Substitutions in a minibinder against an ArsR/SmtB family transcription factor

The target was an ArsR/SmtB family transcription factor from Actinomycetes, possibly a single domain of the full protein. Its site was a helical surface of aromatic and aliphatic side chains, interspersed with charged ones.

Target sequence: MPDPIDGVFAALADPTRRAILARLATGDATAGELAADFPISAQAVSKHLNVLETAGLIVRTREAQRRWCRIVPAQVRSVADWASQYERLWEERYDALDDYLGRLQQQQPKPQEEP

Starting minibinder, 94 residues: SRIILAMKILLDIAKALDPKDEKSFEGDRGLLILAMANAKDKSPESRKTTKEVFETVYRTAKAQSPEMREAIKNFLKSIDEELAKEAIEEVDNE

The predicted pose of the binder on its target:
């Protein structure tokens, strides 16, 4: 089965789609409001929203006769979750550097993964 | 690379949020992990994106508390001292 994160990265390779998503992180918006915030046509906004929706990064709802776009926080968080895999690999591969970082991180302690 | 793209994704979201909002700090761990994972990539794009990560994380920490600011300064320097100094100076001169 394809890894869902592949769809997320594909959808967010476009800087305009990242900007739209970042705007939605601050609050819900209609497609019209998004079109006013970005120097692109309403048709272009609609195409970007379709790509984001297909990737699961936003949902569209109709409330009070308005069509709202809302960020899906869990799907956005999947990028940070994907990044967390490097914390363990980093520690395994950089023992000397891990010791140095451990002394500095005593003010911000994080449990290290155990084998 | 996917690491650089992940940094750009998380950066775009973090930059949109108010640095004084505690939610901004919640995203910074992923950014720091990616900066550590990419520390050996000295390409111009990697260094530019990493500097933006340092600036963003430091700006958030500066808005949180003096203790967090100092802890983050030390942590960033441990990743790349010269790049961290540049980013810290940039934010402090804003």
């Amino acid at each position: 089965m394809p890894d869902p994160i592949d769809g997320v990265f594909a959808a967010l390779a476009d800087p305009t789609r990242r900007a739209i998503l970042a705007r939605l992180a601050t609050g819900d918006a209609t497609a019209g409001e998004l079109a006013a915030d970005f120097p692109i046509s309403a048709q272009a906004v609609s195409k970007h929203l379709n790509v984001l929706e297909t990737a699961g990064l936003i949902v569209r709802t109709r409330e009070a006769q308005r069509r709202w776009c809302r960020i899906v926080p869990a799907q956005v968080r999947s990028v940070a979750d994907w990044a967390s895999q490097y914390e363990r690999l980093w520690e395994e591969r950089y023992d000397a550097l891990d010791d140095y970082l451990g002394r500095l991180q005593q003010q911000q302690p994080k449990p290290q993964e155990e084998p | 690379s996917r690491i650089i793209l992940a940094m750009k994704i998380l950066l775009d979201i973090a930059k949109a949020l108010d640095p004084k909002d505690e939610k901004s700090f919640e995203g910074d761990r992923g950014l720091l992990i990616l900066a550590m994972a990419n520390a050996k990539d000295k390409s111009p794009e990697s260094r530019k994106t990493t500097k933006e990560v340092f600036e963003t994380v430091y700006r958030t920490a500066k808005a949180q508390s003096p203790e967090m600011r100092e802890a983050i300064k030390n942590f960033l320097k441990s990743i790349d001292e010269e790049l961290a100094k540049e980013a810290i100076e940039e934010v402090d001169n804003e």

Binder helix 1 lay against a hydrophobic patch that included target F9, L12, V79 and W82, and formed salt bridges with target D6 and R18. Helix 2 covered target A83, Y86, E87 and W90. All structures and outcomes here were computer predictions, with no binding measured. Each mutant was built on the running best and compared with it, and substitutions always refer to the binder.

Mutant 1. I9->L/L17->Y ranked worse than the starting design. In helix 1, I9 had rested on target F9, L12 and V79; leucine kept L12 and V79 but exchanged F9 for L21. In the following loop, tyrosine donated a hydrogen bond to the backbone of target A25, which L17 had only grazed. The binder shifted, and its L10 left target V79. The altered hydrophobic fit may have cost more than the hydrogen bond returned.

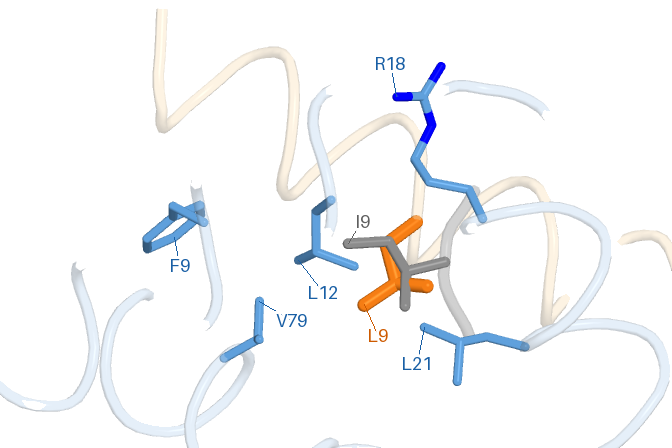
I9->L beside target F9, L12, R18, L21 and V79, with the old side chain gray, the new one orange and target residues blue. These views use one predicted model apiece and draw its polar contacts as dashes; some don't hold up in repeat predictions, and the text doesn't count them.

Mutant 2. A6->V/R29->E scored far below the starting design. Valine retained alanine's contacts with target F9 and W82 and added V79, while binder L10 lost V79 as the pose changed. In helix 2, position 29 gave up its salt bridge with target E87 and leaned on W90. Either crowding by the branched valine or the charge reversal could have been responsible.

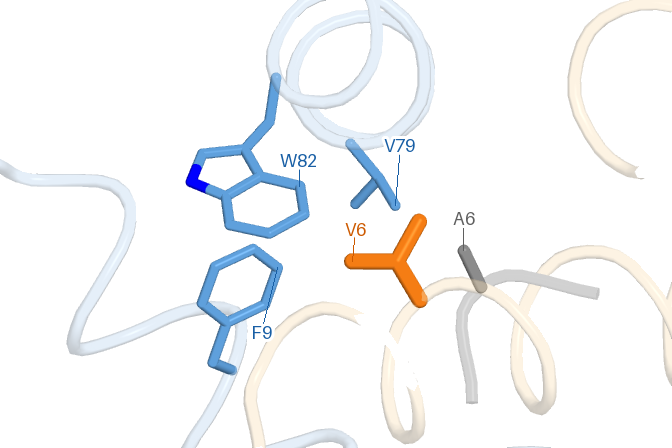
A6->V with target F9, V79 and W82.

Mutant 3. For L5->Q/A6->L, the predicted effect was strongly negative. Binder L5 had covered target F9 and A13, next to A6 on target F9 and W82. The mutant could not be placed reliably, leaving its contacts unknown. A polar amide on a nonpolar surface and extra bulk in a tight space were both plausible liabilities.

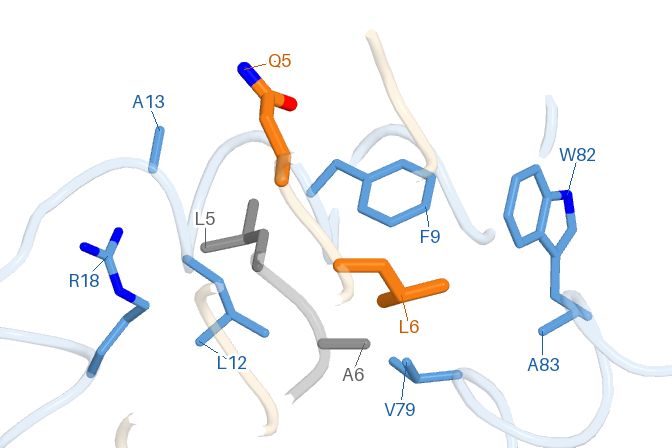
L5->Q/A6->L with target residues including F9, A13, V79 and W82.

Mutant 4. R29->K/N74->Q ranked about level with the starting design and was not kept. Lysine preserved the positive charge and the bridge to target E87, adding a bridge to D98 and contact with W90. Position 74, in helix 4, had no lasting contact in either form. The repositioned binder also reached target Y94, Y100 and L104, so a broader interface brought no evident gain.

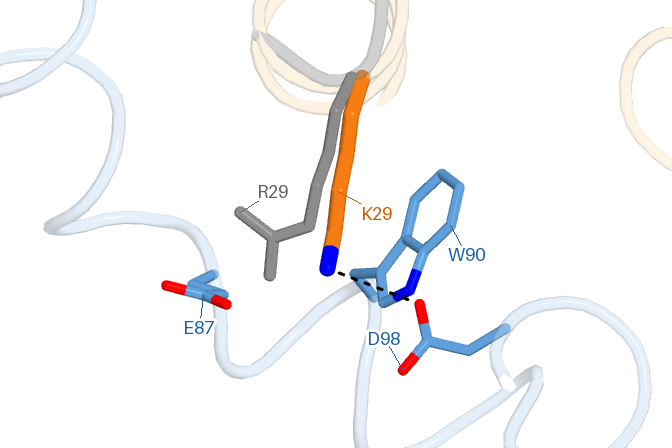
R29->K with target E87, W90 and D98, the old binder overlaid on the new pose.

Mutant 5. L10->Y/N74->Q scored below the starting design. Leucine had sat against target V79, whereas tyrosine, in a shifted pose, met target A80 and hydrogen-bonded to its backbone. Binder Q74 again stayed off the interface. Since that substitution had appeared in a neutral pair, replacing leucine with a larger, partly polar ring was the likelier cause.

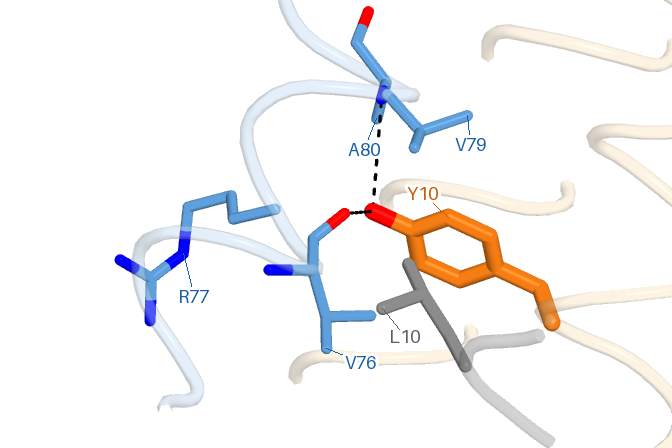
L10->Y with target V76, R77, V79 and A80.

Mutant 6. R2->E/I33->F was expected to be a weaker binder. At the start of helix 1, glutamate still touched target F9 and W82, but replaced arginine's salt bridge to target D6 with neighboring negative charges. In helix 2, phenylalanine kept isoleucine's contacts with target Y86 and E87 and added S84 and W90 as the binder moved. Repulsion may have outweighed any benefit from the ring.

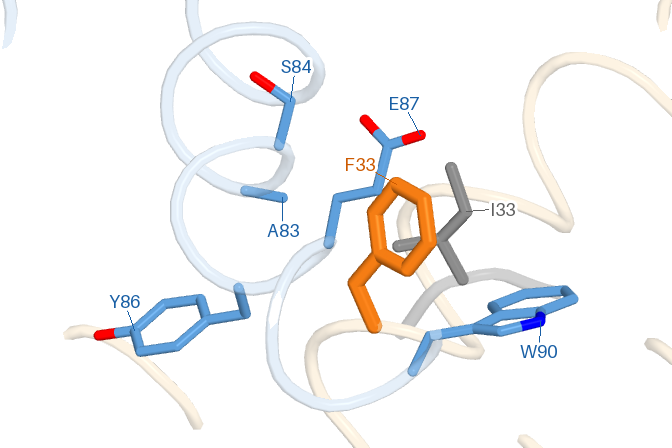
I33->F with target A83, S84, Y86, E87 and W90.

Mutant 7. L5->M/A37->V ranked worse than the starting design. Methionine met target F9 and A13 just as leucine had, and valine in helix 2 retained alanine's contact with target Y86. Both substitutions preserved hydrophobic character, and the contacts did not explain the decline.

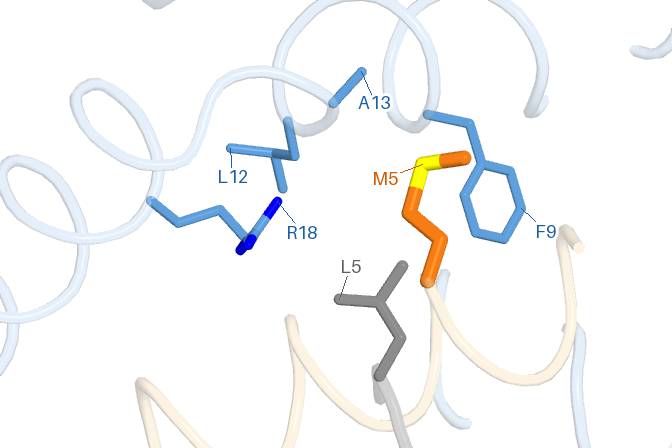
L5->M with target F9, L12, A13 and R18.

Mutant 8. I33->W/A37->M had a large negative predicted effect. Tryptophan kept target E87 but left Y86 for W90 and Y94, while methionine extended from Y86 to A83 and W90. The pose changed, separating binder I3 from target Y86 and binder M36 from target W90. Together, the larger side chains probably overfilled this face of helix 2, and new contacts with target L101 and L104 did not compensate.

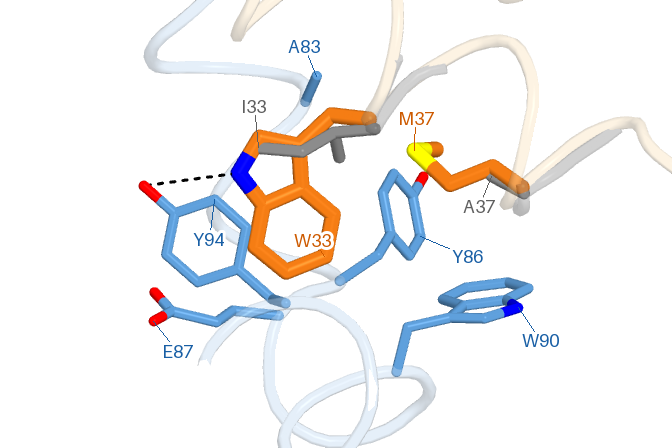
I33->W/A37->M with target A83, Y86, E87, W90 and Y94, the old binder overlaid on the new pose.

Mutant 9. D12->V/S78->L scored about the same as the starting design, which remained the running best. Position 12 in helix 1 traded its salt bridge with target R18 for nonpolar contact with L21 and A22. In helix 4, leucine brushed target R93, where serine had had no regular partner. Binder A16 also slid from target A22 to A25. The new hydrophobic packing may have offset the lost charge pair.

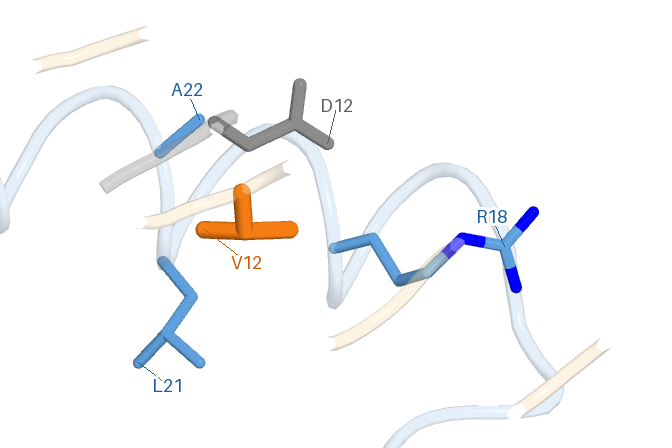
D12->V with target R18, L21 and A22.

Mutant 10. R2->L/A6->L ranked far worse than the starting design. No dependable complex emerged. Leucine at position 2 could not reproduce arginine's bridge to target D6, and leucine at position 6 needed more room than alanine had occupied against target F9 and W82. A6->L was shared with mutant 3, suggesting crowding without isolating it.

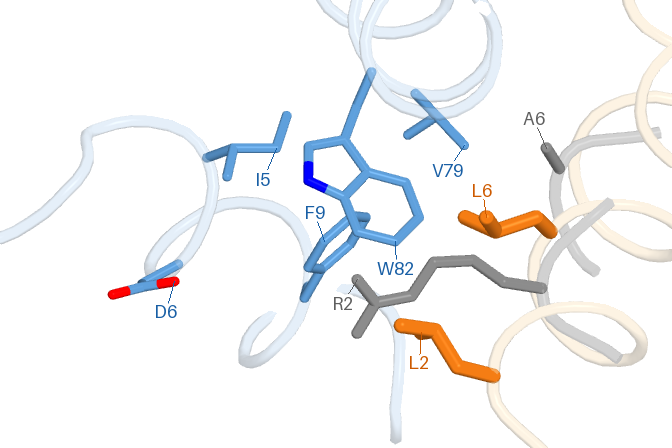
R2->L/A6->L with target I5, D6, F9, V79 and W82.

Mutant 11. R29->E/T60->I scored above the starting design and became the running best. Position 29 lost its bridge to target E87 and found no consistent partner, while position 60 in helix 3 was off the interface before and after. In the adjusted pose, binder R2 packed against target D6 in addition to pairing with its charge. The contacts did not clearly explain the gain, but its occurrence with R29->E pointed to A6->V as the likelier problem in mutant 2.

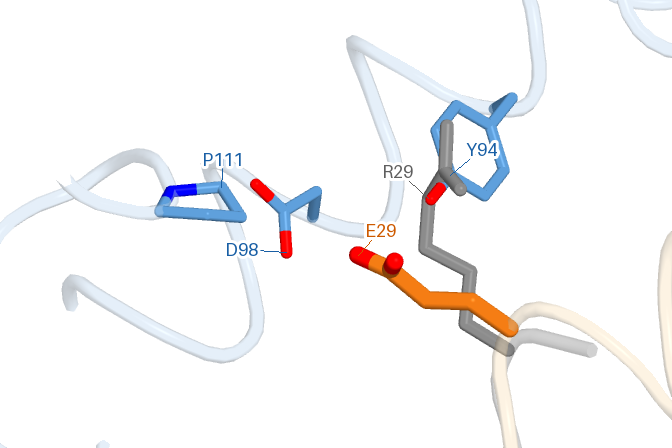
R29->E with target Y94, D98 and P111, the old binder overlaid on the new pose.

Mutant 12. A6->F/M36->V was expected to be a much weaker binder than the new running best. Alanine had fitted against target F9 and W82, and methionine had originally met target W90; the mutant's placement was too uncertain to assign contacts. Valine, leucine and phenylalanine at position 6 had now all accompanied large losses, consistent with a space suited to a small side chain.

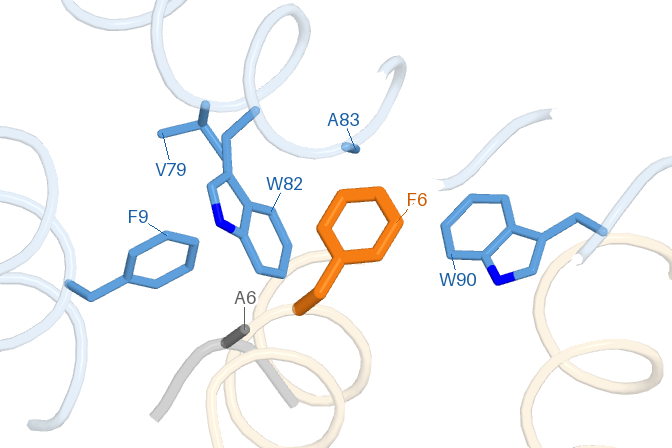
A6->F with target F9, V79, W82, A83 and W90.

Mutant 13. R2->L/L10->Q scored far below the running best. Leucine at position 2 retained target F9 and W82 but lost D6. Binder L10 had nestled against target V79 and A80, whereas glutamine only skimmed those residues and V76. Binder K8 was no longer close to the like charge of target R18, but any relief was apparently small beside the loss of a salt bridge and hydrophobic packing.

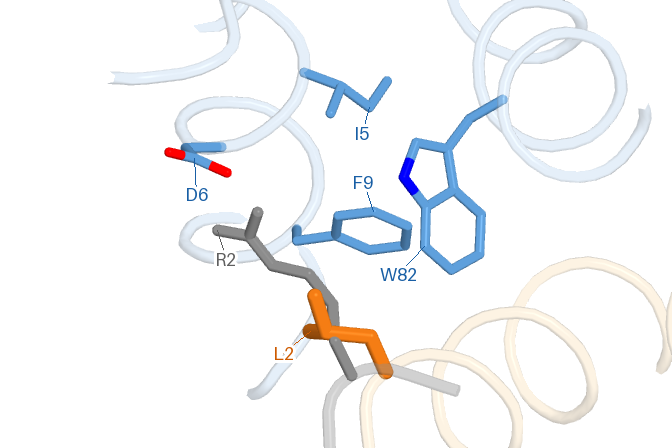
R2->L with target I5, D6, F9 and W82.

Mutant 14. For F25->L/F75->I, the predicted effect was positive, and both substitutions joined the running best. Position 25 in helix 2 had no persistent target contact with either side chain. In helix 4, F75 had touched target L97, and isoleucine gave up that contact. Smaller aliphatic residues might have improved the packing of the binder's own helices, but the interface offered no direct explanation.

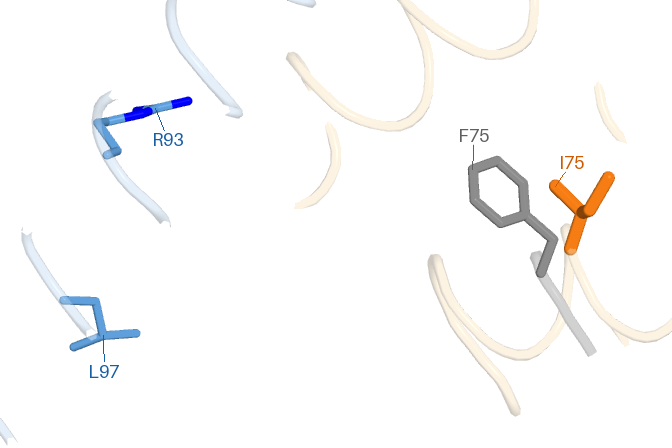
F75->I with target R93 and L97.

Mutant 15. R2->M/K8->L ranked far worse than the running best. It yielded no trustworthy binding arrangement. Binder R2 had bridged to target D6 while lying across F9 and W82, and binder K8 had rested against target R18. Methionine offered a flexible chain without arginine's charge, making the missing bridge a plausible cause, although K8->L could have contributed.

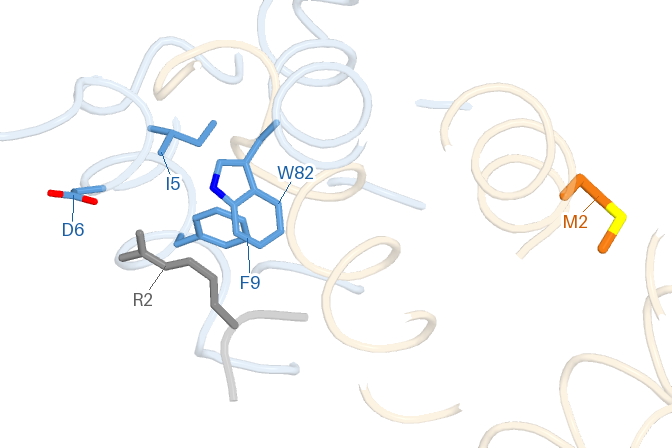
R2->M with target I5, D6, F9 and W82, the mutant overlaid on the earlier design's pose.

Mutant 16. K23->L/A71->Q had a roughly neutral predicted effect and was not carried forward. Neither position had steadily engaged the target in the running best. Leucine in helix 2 now lightly touched target A25, I71 and P73, glutamine in helix 4 hydrogen-bonded to target D99, and binder E26 gained a bridge to target R77. Such peripheral polar contacts compete with water, which may explain why they added little.

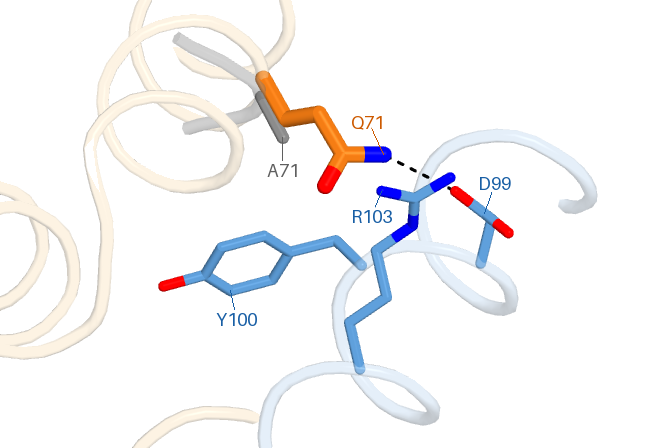
A71->Q with target D99, Y100 and R103, the old binder overlaid on the new pose.

Mutant 17. R2->M/M36->L scored far below the running best. Its position on the target could not be established. Binder M36 had by now made only glancing contact with target W90, whereas binder R2 had engaged target D6, F9 and W82. As in mutant 15, removing the arginine seemed the more probable cause.

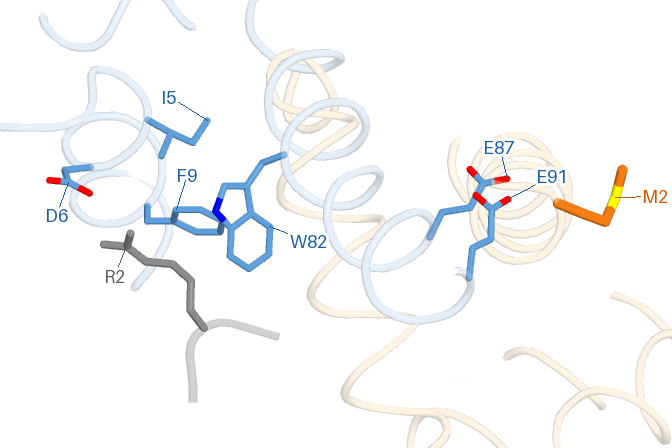
R2->M with target residues including D6, F9 and W82, the mutant overlaid on the earlier design's pose.

Mutant 18. L5->E/D12->G was expected to be a far weaker binder. No reliable complex was available to show new contacts. Glutamate put a charge where leucine had covered target F9 and A13, and glycine removed the side chain that paired with target R18. Because mutant 9 had tolerated losing that bridge, burial of a charge, or glycine's lack of packing and poor helix propensity, seemed a fuller explanation.

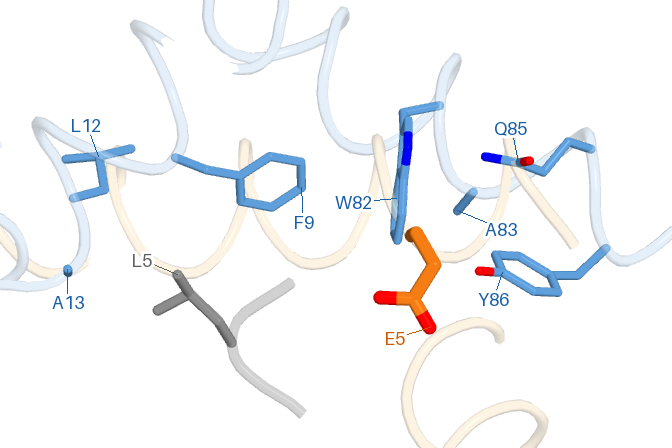
L5->E with target residues including F9, L12, A13 and W82, the mutant overlaid on the earlier design's pose.

The overall best was mutant 14, carrying F25->L/R29->E/T60->I/F75->I relative to the start. It ranked better than the starting design, and its interface was predicted with confidence.

Final sequence: SRIILAMKILLDIAKALDPKDEKSLEGDEGLLILAMANAKDKSPESRKTTKEVFETVYRIAKAQSPEMREAIKNILKSIDEELAKEAIEEVDNE

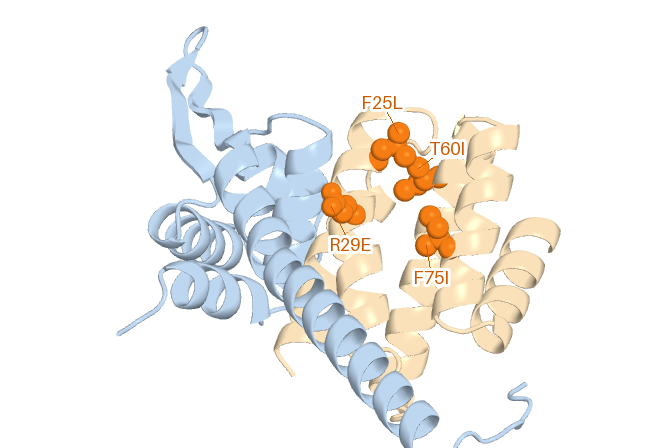
The final complex, with the target pale blue, the binder pale orange and the side chains of F25->L/R29->E/T60->I/F75->I as orange spheres.

Overall, the predictions favored a closely fitted helix 1, although the paired substitutions made each positional preference an inference. Binder position 2 appeared to need arginine's combination of a positive charge for target D6 and a long chain for target F9 and W82. Position 6 was best left as alanine, surrounded by aliphatic L5, I9 and L10 to cover target F9, L12, A13, V79 and A80. Position 12 seemed to accept either aspartate facing target R18 or valine against target L21 and A22. On helix 2, the favored design kept nonpolar I33 and L34 and small A37 over target A83, Y86 and E87. A bridge to E87 was dispensable, and binder E29 even ended up near that like charge.

The predictions disfavored removing the charge at binder position 2, enlarging position 6, making positions 5 or 10 polar, and adding bulk at 33 and 37. Extra peripheral contacts did not reliably help. The predicted gains came from substitutions outside the central interface that left its side chains intact.